Engineer: A tryptophan sits in a loop near the start of our target, a bacterial cysteine-rich CPCC domain-containing protein, and the starting nanobody rests against it.

The target sequence is: MADPDWYSPADARPRLQCPCCDYVTLPERGRYLICPVCFWEDEGLDLDTPDEVSTANHCLTLRQARYNFQLFGACETDMMVHVLPVDEREQFRCRPRRLPKRQD

The starting nanobody is: EVQLVESGGGVVQPGGSLRLSCAASGFTFIILYMYWYRQAAGIERELIASISRDLNTSYVDSVKGRFTISRDNSENTMYLQMNSLRAEDTGLYYCAAVVKDRGGDLRRYWGQGTLVTVSS

Computed backbone of the complex, before any changes:
Amino acid sequence: MADPDWYSPADARPRLQCPCCDYVTLPERGRYLICPVCFWEDEGLDLDTPDEVSTANHCLTLRQARYNFQLFGACETDMMVHVLPVDEREQFRCRPRRLPKRQD
Amino acid sequence: EVQLVESGGGVVQPGGSLRLSCAASGFTFIILYMYWYRQAAGIERELIASISRDLNTSYVDSVKGRFTISRDNSENTMYLQMNSLRAEDTGLYYCAAVVKDRGGDLRRYWGQGTLVTVSS
């Protein structure tokens, strides 16, 4: 089980949607904050560039990371031990989006 | 801002040992996770070991049994004891940390790296 102490929001700031998991977790986009639900580090990429390589996330693309999240609940396998448990994700709203079918 | 400074790299013979340190400094933070990564020439940085604030550890298979990660929460310092070193362990070793700030936001910070060379 992930350590509950690592995440405890101190304020009720409006939150923005994580581009990896679609949960509304990030207090600000493009500041390299880490989404607690999927552990994606947000450098500002979004669904308009789903195949752009993210150096902040071990050279994954959003297409790969979104698939990984659907498959095993984290942006990548090494982050599975750090993410919020599934029942704790519900403290955040999820607004599912779909990737463009083609990069164009 | 959190700063991470690695030390302890150097040249060592195969079968030898090195101990790396990573000292964290900065204003008002809680360090949830600390990590060691390594990067060989021409390839992508690889996560090799992690340790939580509660001292739970994880290792990739290639270093299990040879490397031991540890941390001293009172000094905000992490260590990597590397034993039975092999030529393939040569590379830049980076410290990283996931930090929770006062607002509860999570952010990853990186050190600049320390070079480990395993050669006869």

Analyst: All structures and binding effects here come from computation, not measurement. Numbering runs sequentially along each chain, with no antibody scheme. Every substitution is in the binder, and each round is compared with the best design so far, the parent sequence.

Engineer: Round one makes Y35G and G103R. Tyr35 in CDR1 hydrogen-bonds to target His82, and the backbone of Gly103 in CDR3 to target Arg13. What happens?

Analyst: The variant greatly outperforms the start in silico and becomes the parent sequence. Binder Ser50 takes over bonding to target His82, while binder Tyr33 and Leu47 reach target Met79 and His58, respectively. Removing the ring may let this face settle closer. Arg103 lies against target Arg13 despite their like charges, and either substitution could be responsible.

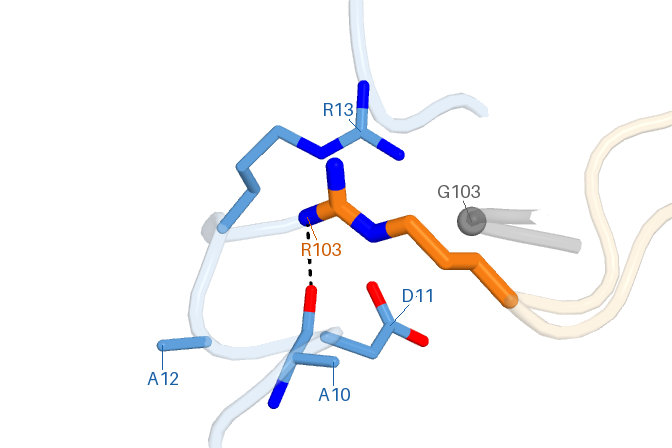
G103R is shown with the old residue gray, the new one orange, and target Ala10 through Arg13 blue. Dashes in these pictures mark polar contacts in a single prediction; the text follows the consensus of the predictions, so the two can differ.

Engineer: What about S50Y and S58H in CDR2? Ser50 hydrogen-bonds to target His82, and Ser58 to target Asp78.

Analyst: That pair is predicted to bind worse. Tyr50 touches target Val81 and His82, but both hydrogen bonds disappear, as do contacts with target His58 and Met79. Larger side chains may prop the surfaces apart.

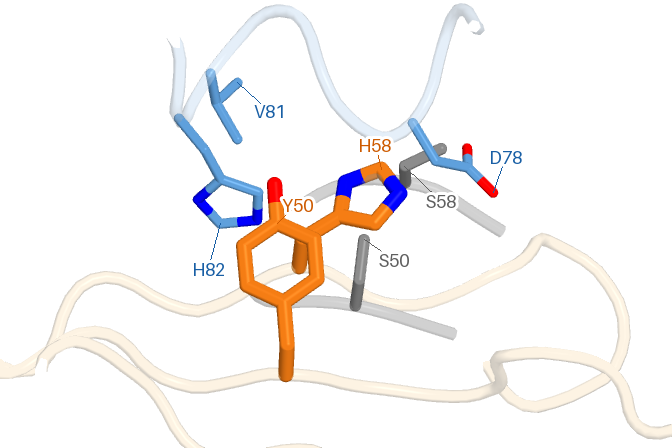
S50Y and S58H are shown with target Asp78, Val81 and His82.

Engineer: Next come Y33N and V98Y. Tyr33 touches target Phe39, Met79 and His82, while Val98 in CDR3 meets target Ile34 and Phe39.

Analyst: They are predicted to be severely damaging. The complex cannot be modelled reliably, so there are no contacts to explain it. Removing one ring and inserting another might spoil the fit around target Phe39.

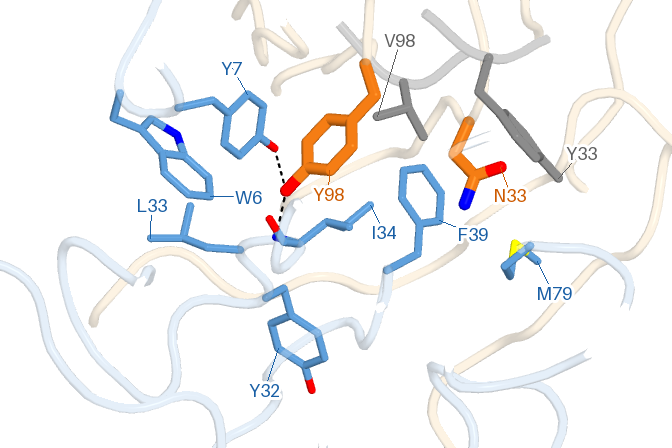
Y33N and V98Y are shown with target residues including Ile34, Phe39 and Met79.

Engineer: And L32F with N56P? Leu32 in CDR1 only grazes target His82, and Asn56 in CDR2 rests on target Val81.

Analyst: This is a much poorer predicted binder. Phe32 gains target Trp6 and Phe39, but Pro56 has no lasting contact, and binder Ser50 loses its bond to target His82. Proline may distort CDR2, or the new ring may displace its neighbours.

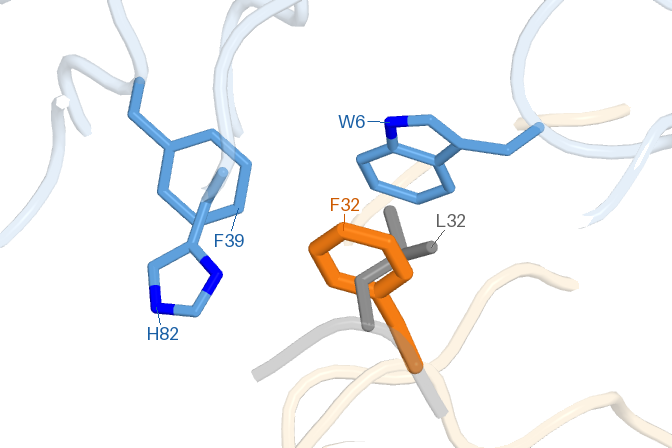
L32F is shown with target Trp6, Phe39 and His82.

Engineer: Round five tries Y33I and R103Y, replacing the ring against target Phe39, Met79 and His82 and the arginine beside target Arg13.

Analyst: It underperforms in silico. Ile33 keeps target Phe39 and His82 but loses Met79, and Tyr103 moves against target Asp11. Any relief of charge repulsion apparently fails to repay the lost contacts.

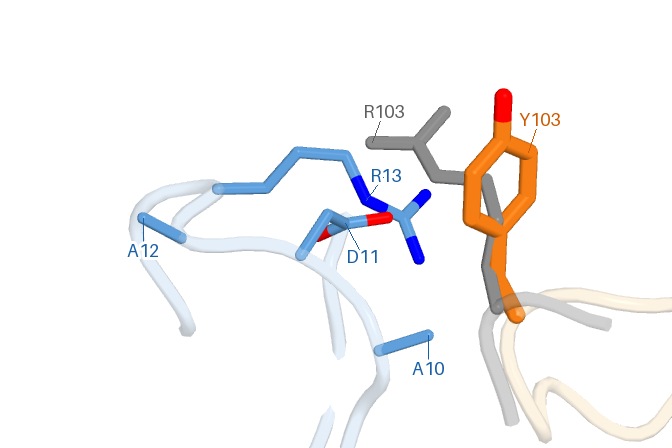
R103Y is shown with target Ala10 through Arg13.

Engineer: How do R103K and R107H fare? Arg103 leans on target Arg13, and Arg107, also in CDR3, hydrogen-bonds to the backbone of target Arg31.

Analyst: They are predicted to diminish binding sharply. No dependable placement emerges, leaving the cause uncertain, though neither replacement reproduces arginine's flat group of hydrogen-bond donors at the end of a long chain.

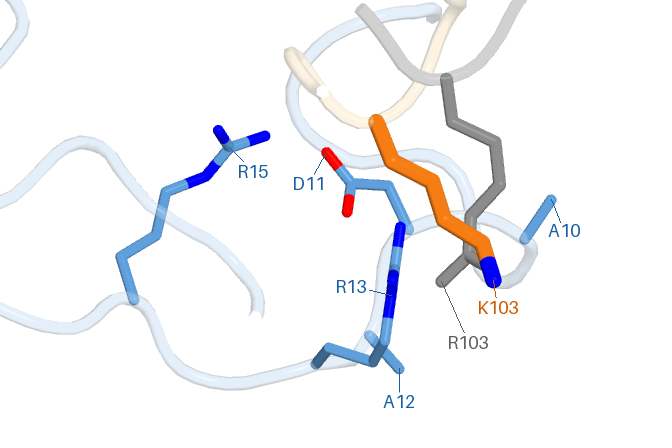
R103K, laid onto the parent sequence's pose, is shown with target Asp11, Arg13 and Arg15.

Engineer: Round seven pairs G35Y with R103Y. Gly35 has no consistent partner, and Arg103 still sits against target Arg13.

Analyst: The result is a poorer predicted binder. Tyr103 contacts target Ala10 and Asp11. Tyr35 regains its bond to target His82, while the contacts that binder Tyr33, Leu47 and Ser50 gained in round one vanish. That fits the idea of an obstructing ring at 35, without isolating it.

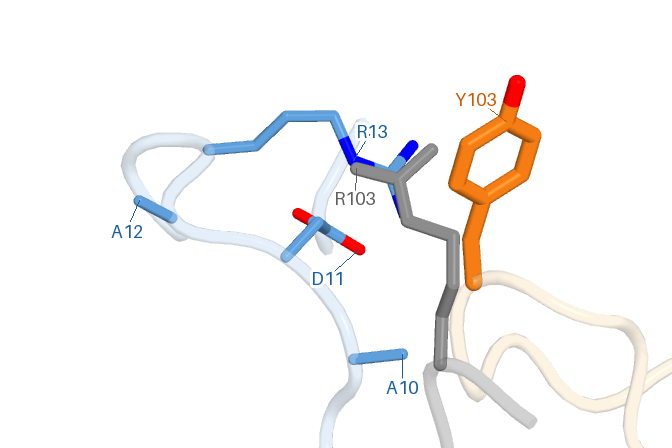
R103Y is shown beside target Ala10, Asp11 and Arg13.

Engineer: What of K100Q and G104D? Neither CDR3 residue holds on to the target in the parent sequence.

Analyst: Together they are predicted to boost binding, and both are carried forward. Gln100 meets target Tyr7 and bonds to the Ser8 backbone. Asp104 bonds through its own backbone to target Tyr7, touches Pro9, and bonds to the Ala10 and Asp11 backbone. These polar side chains plausibly suit a loop with exposed peptide groups.

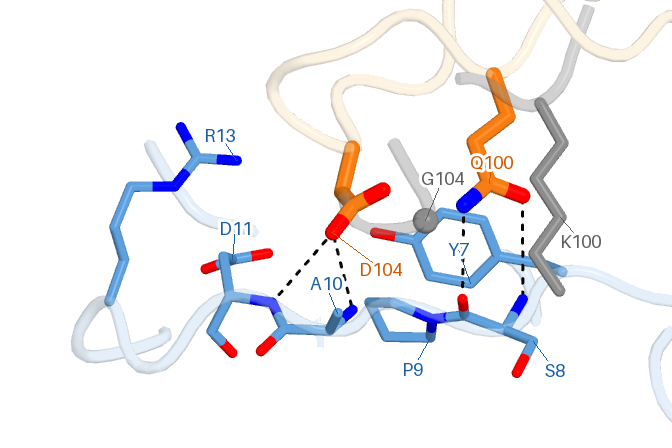
K100Q and G104D are shown with target Tyr7 through Asp11.

Engineer: Then S58R and L106V? Ser58 now just brushes target Asp78. Leu106 in CDR3 nestles among target Tyr7, Ile34 and Pro36, pairing backbones with Ile34.

Analyst: The variant is predicted to bind far worse. Arg58 forms a salt bridge with target Asp78, but binder Leu47 loses that residue. Val106 keeps the backbone pairing yet no longer reaches target Pro36, so it may underfill this hydrophobic patch.

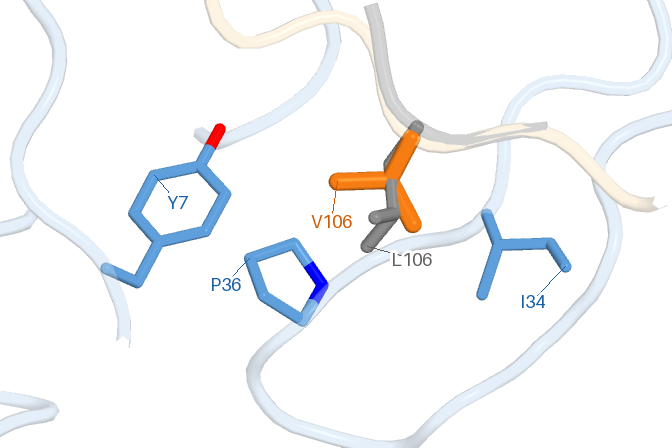
L106V is shown with target Tyr7, Ile34 and Pro36.

Engineer: Round ten makes I51L and R107L. Ile51 in CDR2 scarcely reaches target His82, while Arg107 bonds to the target's Arg31 backbone and lies on its Leu33.

Analyst: It underperforms badly in silico. Leu51 stays marginal, and Leu107 keeps target Leu33 but loses the hydrogen bond. That loss is a likely contributor, since leucine's side chain has no donor, although contacts with target Asp5 and His58 also go.

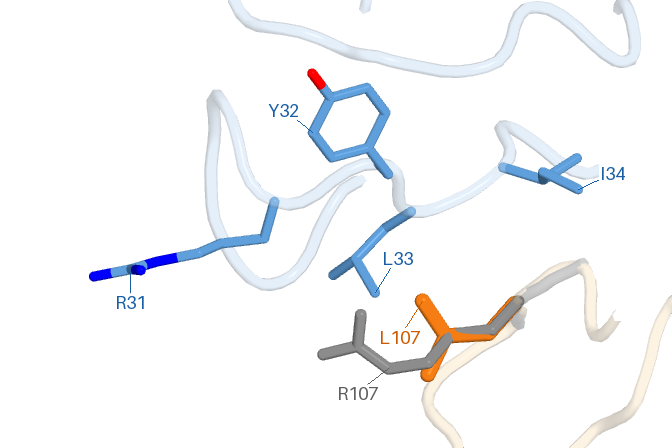
R107L is shown with target Arg31 through Ile34.

Engineer: How about D54E and V98I? Asp54 in CDR2 sits against the like-charged target Asp5, and Val98 touches target Ile34 and Phe39.

Analyst: The pair is predicted to be advantageous and joins the parent sequence. The Glu54 backbone and binder Ser52 now hydrogen-bond to target Asp5, while Ile98 keeps only target Phe39. Framework Glu44 meets target His58 and framework Leu47 bonds to target Asp78, though binder Tyr33 and Tyr37 lose contacts. The slightly larger side chains may reseat the interface, but their contributions cannot be separated.

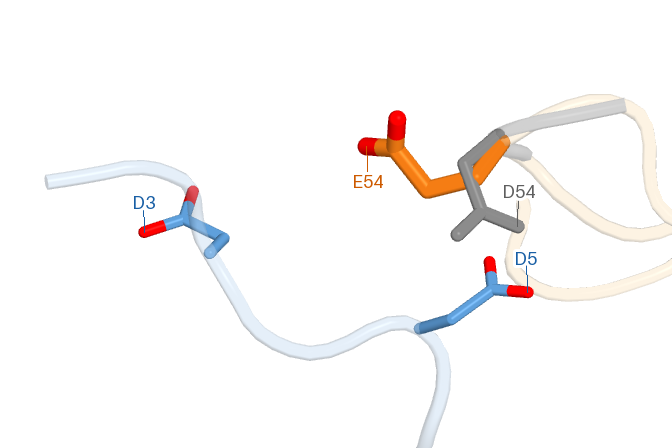
D54E is shown with target Asp3 and Asp5, with the old binder laid onto the new pose.

Engineer: Next are L32I and R103Y. Leu32 now touches target Trp6 and Tyr7, and Arg103 lies along target Arg13, bonding to it through its backbone.

Analyst: They are predicted to diminish binding greatly. Ile32 leaves both aromatic residues, and Tyr103 retains only the backbone bond. Isoleucine's branching near the backbone may fit poorly, though every round containing Tyr103 has also fallen behind.

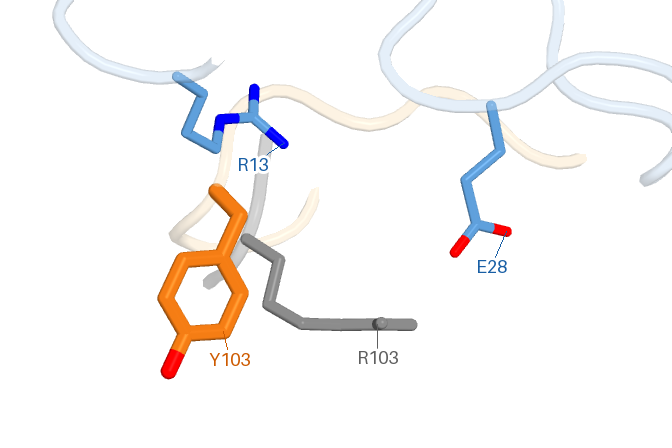
R103Y is shown with target Arg13 and Glu28.

Engineer: And D104G with R108K? Asp104 grips the target loop from Tyr7 to Asp11. Arg108 in CDR3 touches target Ile34 and forms a salt bridge with target Glu41.

Analyst: That makes a far poorer predicted binder. Both new residues only skim the target. Glycine has no side chain to bond with the loop, and lysine loses the salt bridge despite its charge, suggesting that reach and geometry matter.

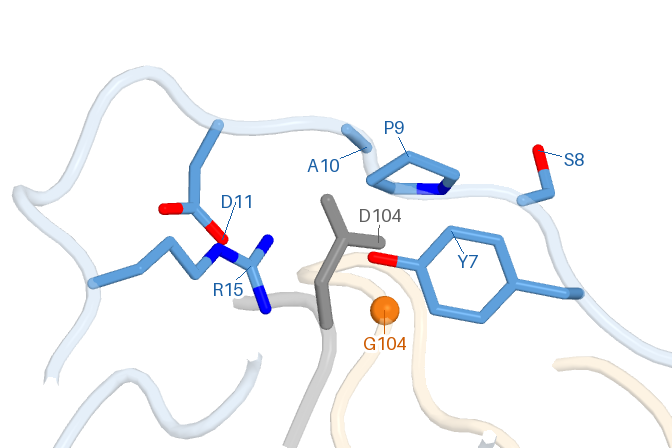
D104G is shown with target Tyr7 through Asp11 and Arg15.

Engineer: Round fourteen brings L106F and R107Y. Leu106 contacts target Tyr7, Ile34, Pro36 and Phe39, and Arg107 holds target Arg31 and Leu33.

Analyst: These substitutions are predicted to be highly damaging. No trustworthy arrangement results, so it is only a guess that the two rings crowd the segment that pairs with the target strand.

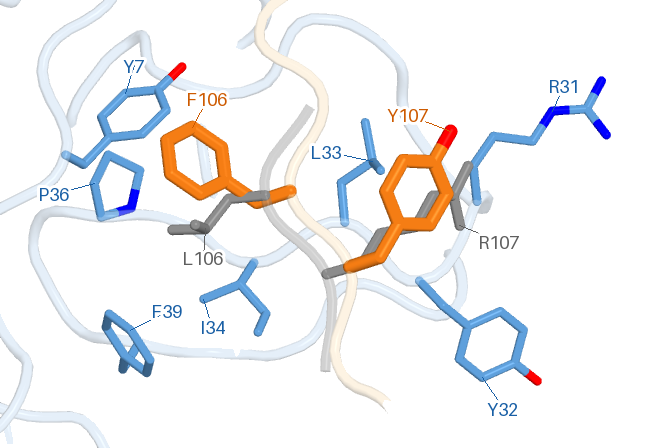
L106F and R107Y, laid onto the parent sequence's pose, are shown with target Arg31 through Ile34, Pro36 and Phe39.

Engineer: What about D104Y and D105E? Asp104 bonds to the target's Ala10 and Asp11 backbone, while Asp105 forms a salt bridge with target Arg13 and touches target Leu33.

Analyst: In silico, the variant underperforms by a wide margin. Glu105 keeps both contacts, but Tyr104 loses the loop hydrogen bonds, lying against target Tyr7, Pro36 and Phe92 as the binder shifts. That makes position 104 the likelier cause.

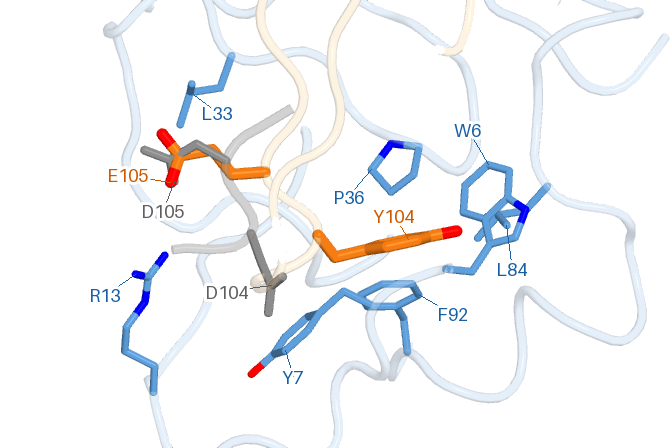
D104Y and D105E are shown with target residues including Tyr7, Arg13, Leu33 and Phe92.

Engineer: Then I98V and D104G? Ile98 rests on target Phe39, and Asp104 has the same hold on the target loop.

Analyst: This design is predicted to bind much worse. The binder moves, Val98 regains target Ile34, and Gly104 hardly engages. Since Val98 was compatible with earlier parent sequences, losing the aspartate probably matters more.

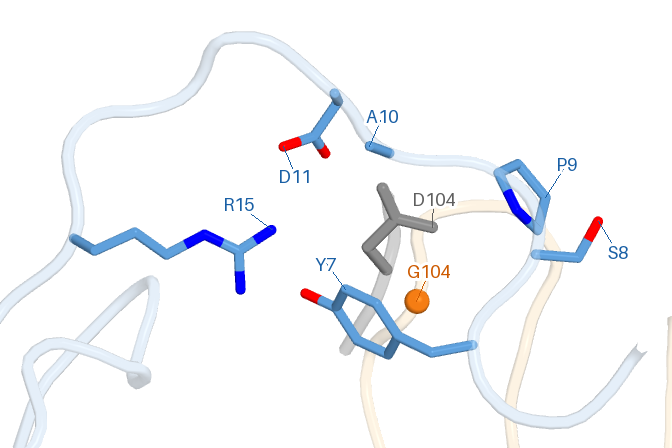
D104G is shown beside target Tyr7, Pro9, Ala10 and Asp11.

Engineer: And Y33L with D104Y? Tyr33 now touches only target His82, while Asp104 spans target Tyr7 to Asp11.

Analyst: The combination is predicted to be strongly damaging. Leu33 keeps target His82, but the binder shifts, with Tyr104 against target Pro9, Leu84, Gln91 and Phe92. Binder Leu32 loses target Trp6 and Tyr7. A new hydrogen bond to target Gln91 apparently cannot replace the aspartate's network.

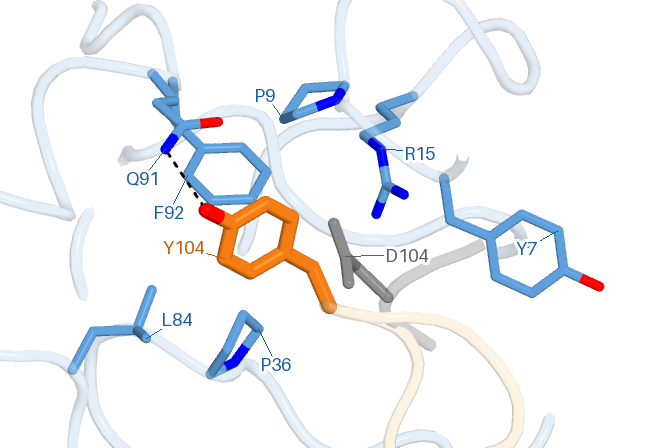
D104Y is shown with target Pro9, Leu84, Gln91 and Phe92, with the old binder laid onto the new pose.

Engineer: Which design ranks highest overall?

Analyst: The one from round eleven, carrying Y35G, D54E, V98I, K100Q, G103R and G104D. It is predicted to bind far better than the start, with a confidently modelled interface.

Its sequence is: EVQLVESGGGVVQPGGSLRLSCAASGFTFIILYMGWYRQAAGIERELIASISRELNTSYVDSVKGRFTISRDNSENTMYLQMNSLRAEDTGLYYCAAIVQDRRDDLRRYWGQGTLVTVSS

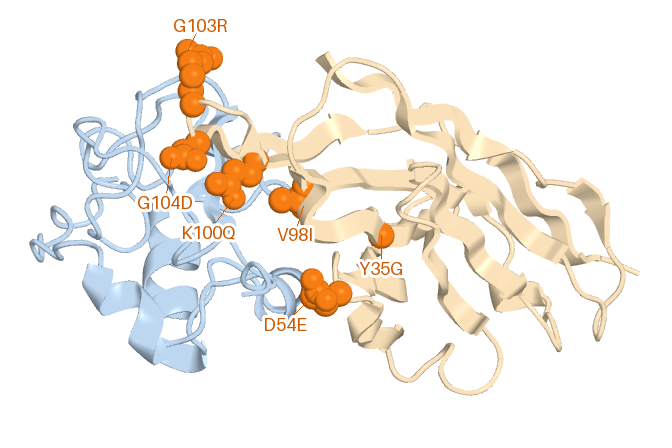
The whole final complex is shown with the target pale blue, the binder pale orange, and side chains differing from the start as orange spheres.

Engineer: So what does this target want from a binder?

Analyst: Substitutions came in pairs, so individual preferences are inferred. The predictions favor an interface led by CDR3. Polar Gln100 and especially the compact Asp104 bond to the target loop from Tyr7 to Asp11, while Arg103 and acidic Asp105 engage target Arg13. Aliphatic Ile98 and Leu106 cover the target's hydrophobic patch around Phe39, and the long Arg107 and Arg108 reach the target's Arg31 backbone and Glu41.

Elsewhere, they favor binder Leu32 against target Trp6 and Tyr7, binder Tyr33 and small Ser50 at target His82, glycine at 35 to leave room, and a polar CDR2 bonding to target Asp5. They disfavor rings at binder positions 35, 50, 98, 103, 104 and 106, proline at 56, shortening Leu106, and giving up Asp104 or the arginines at 103, 107 and 108.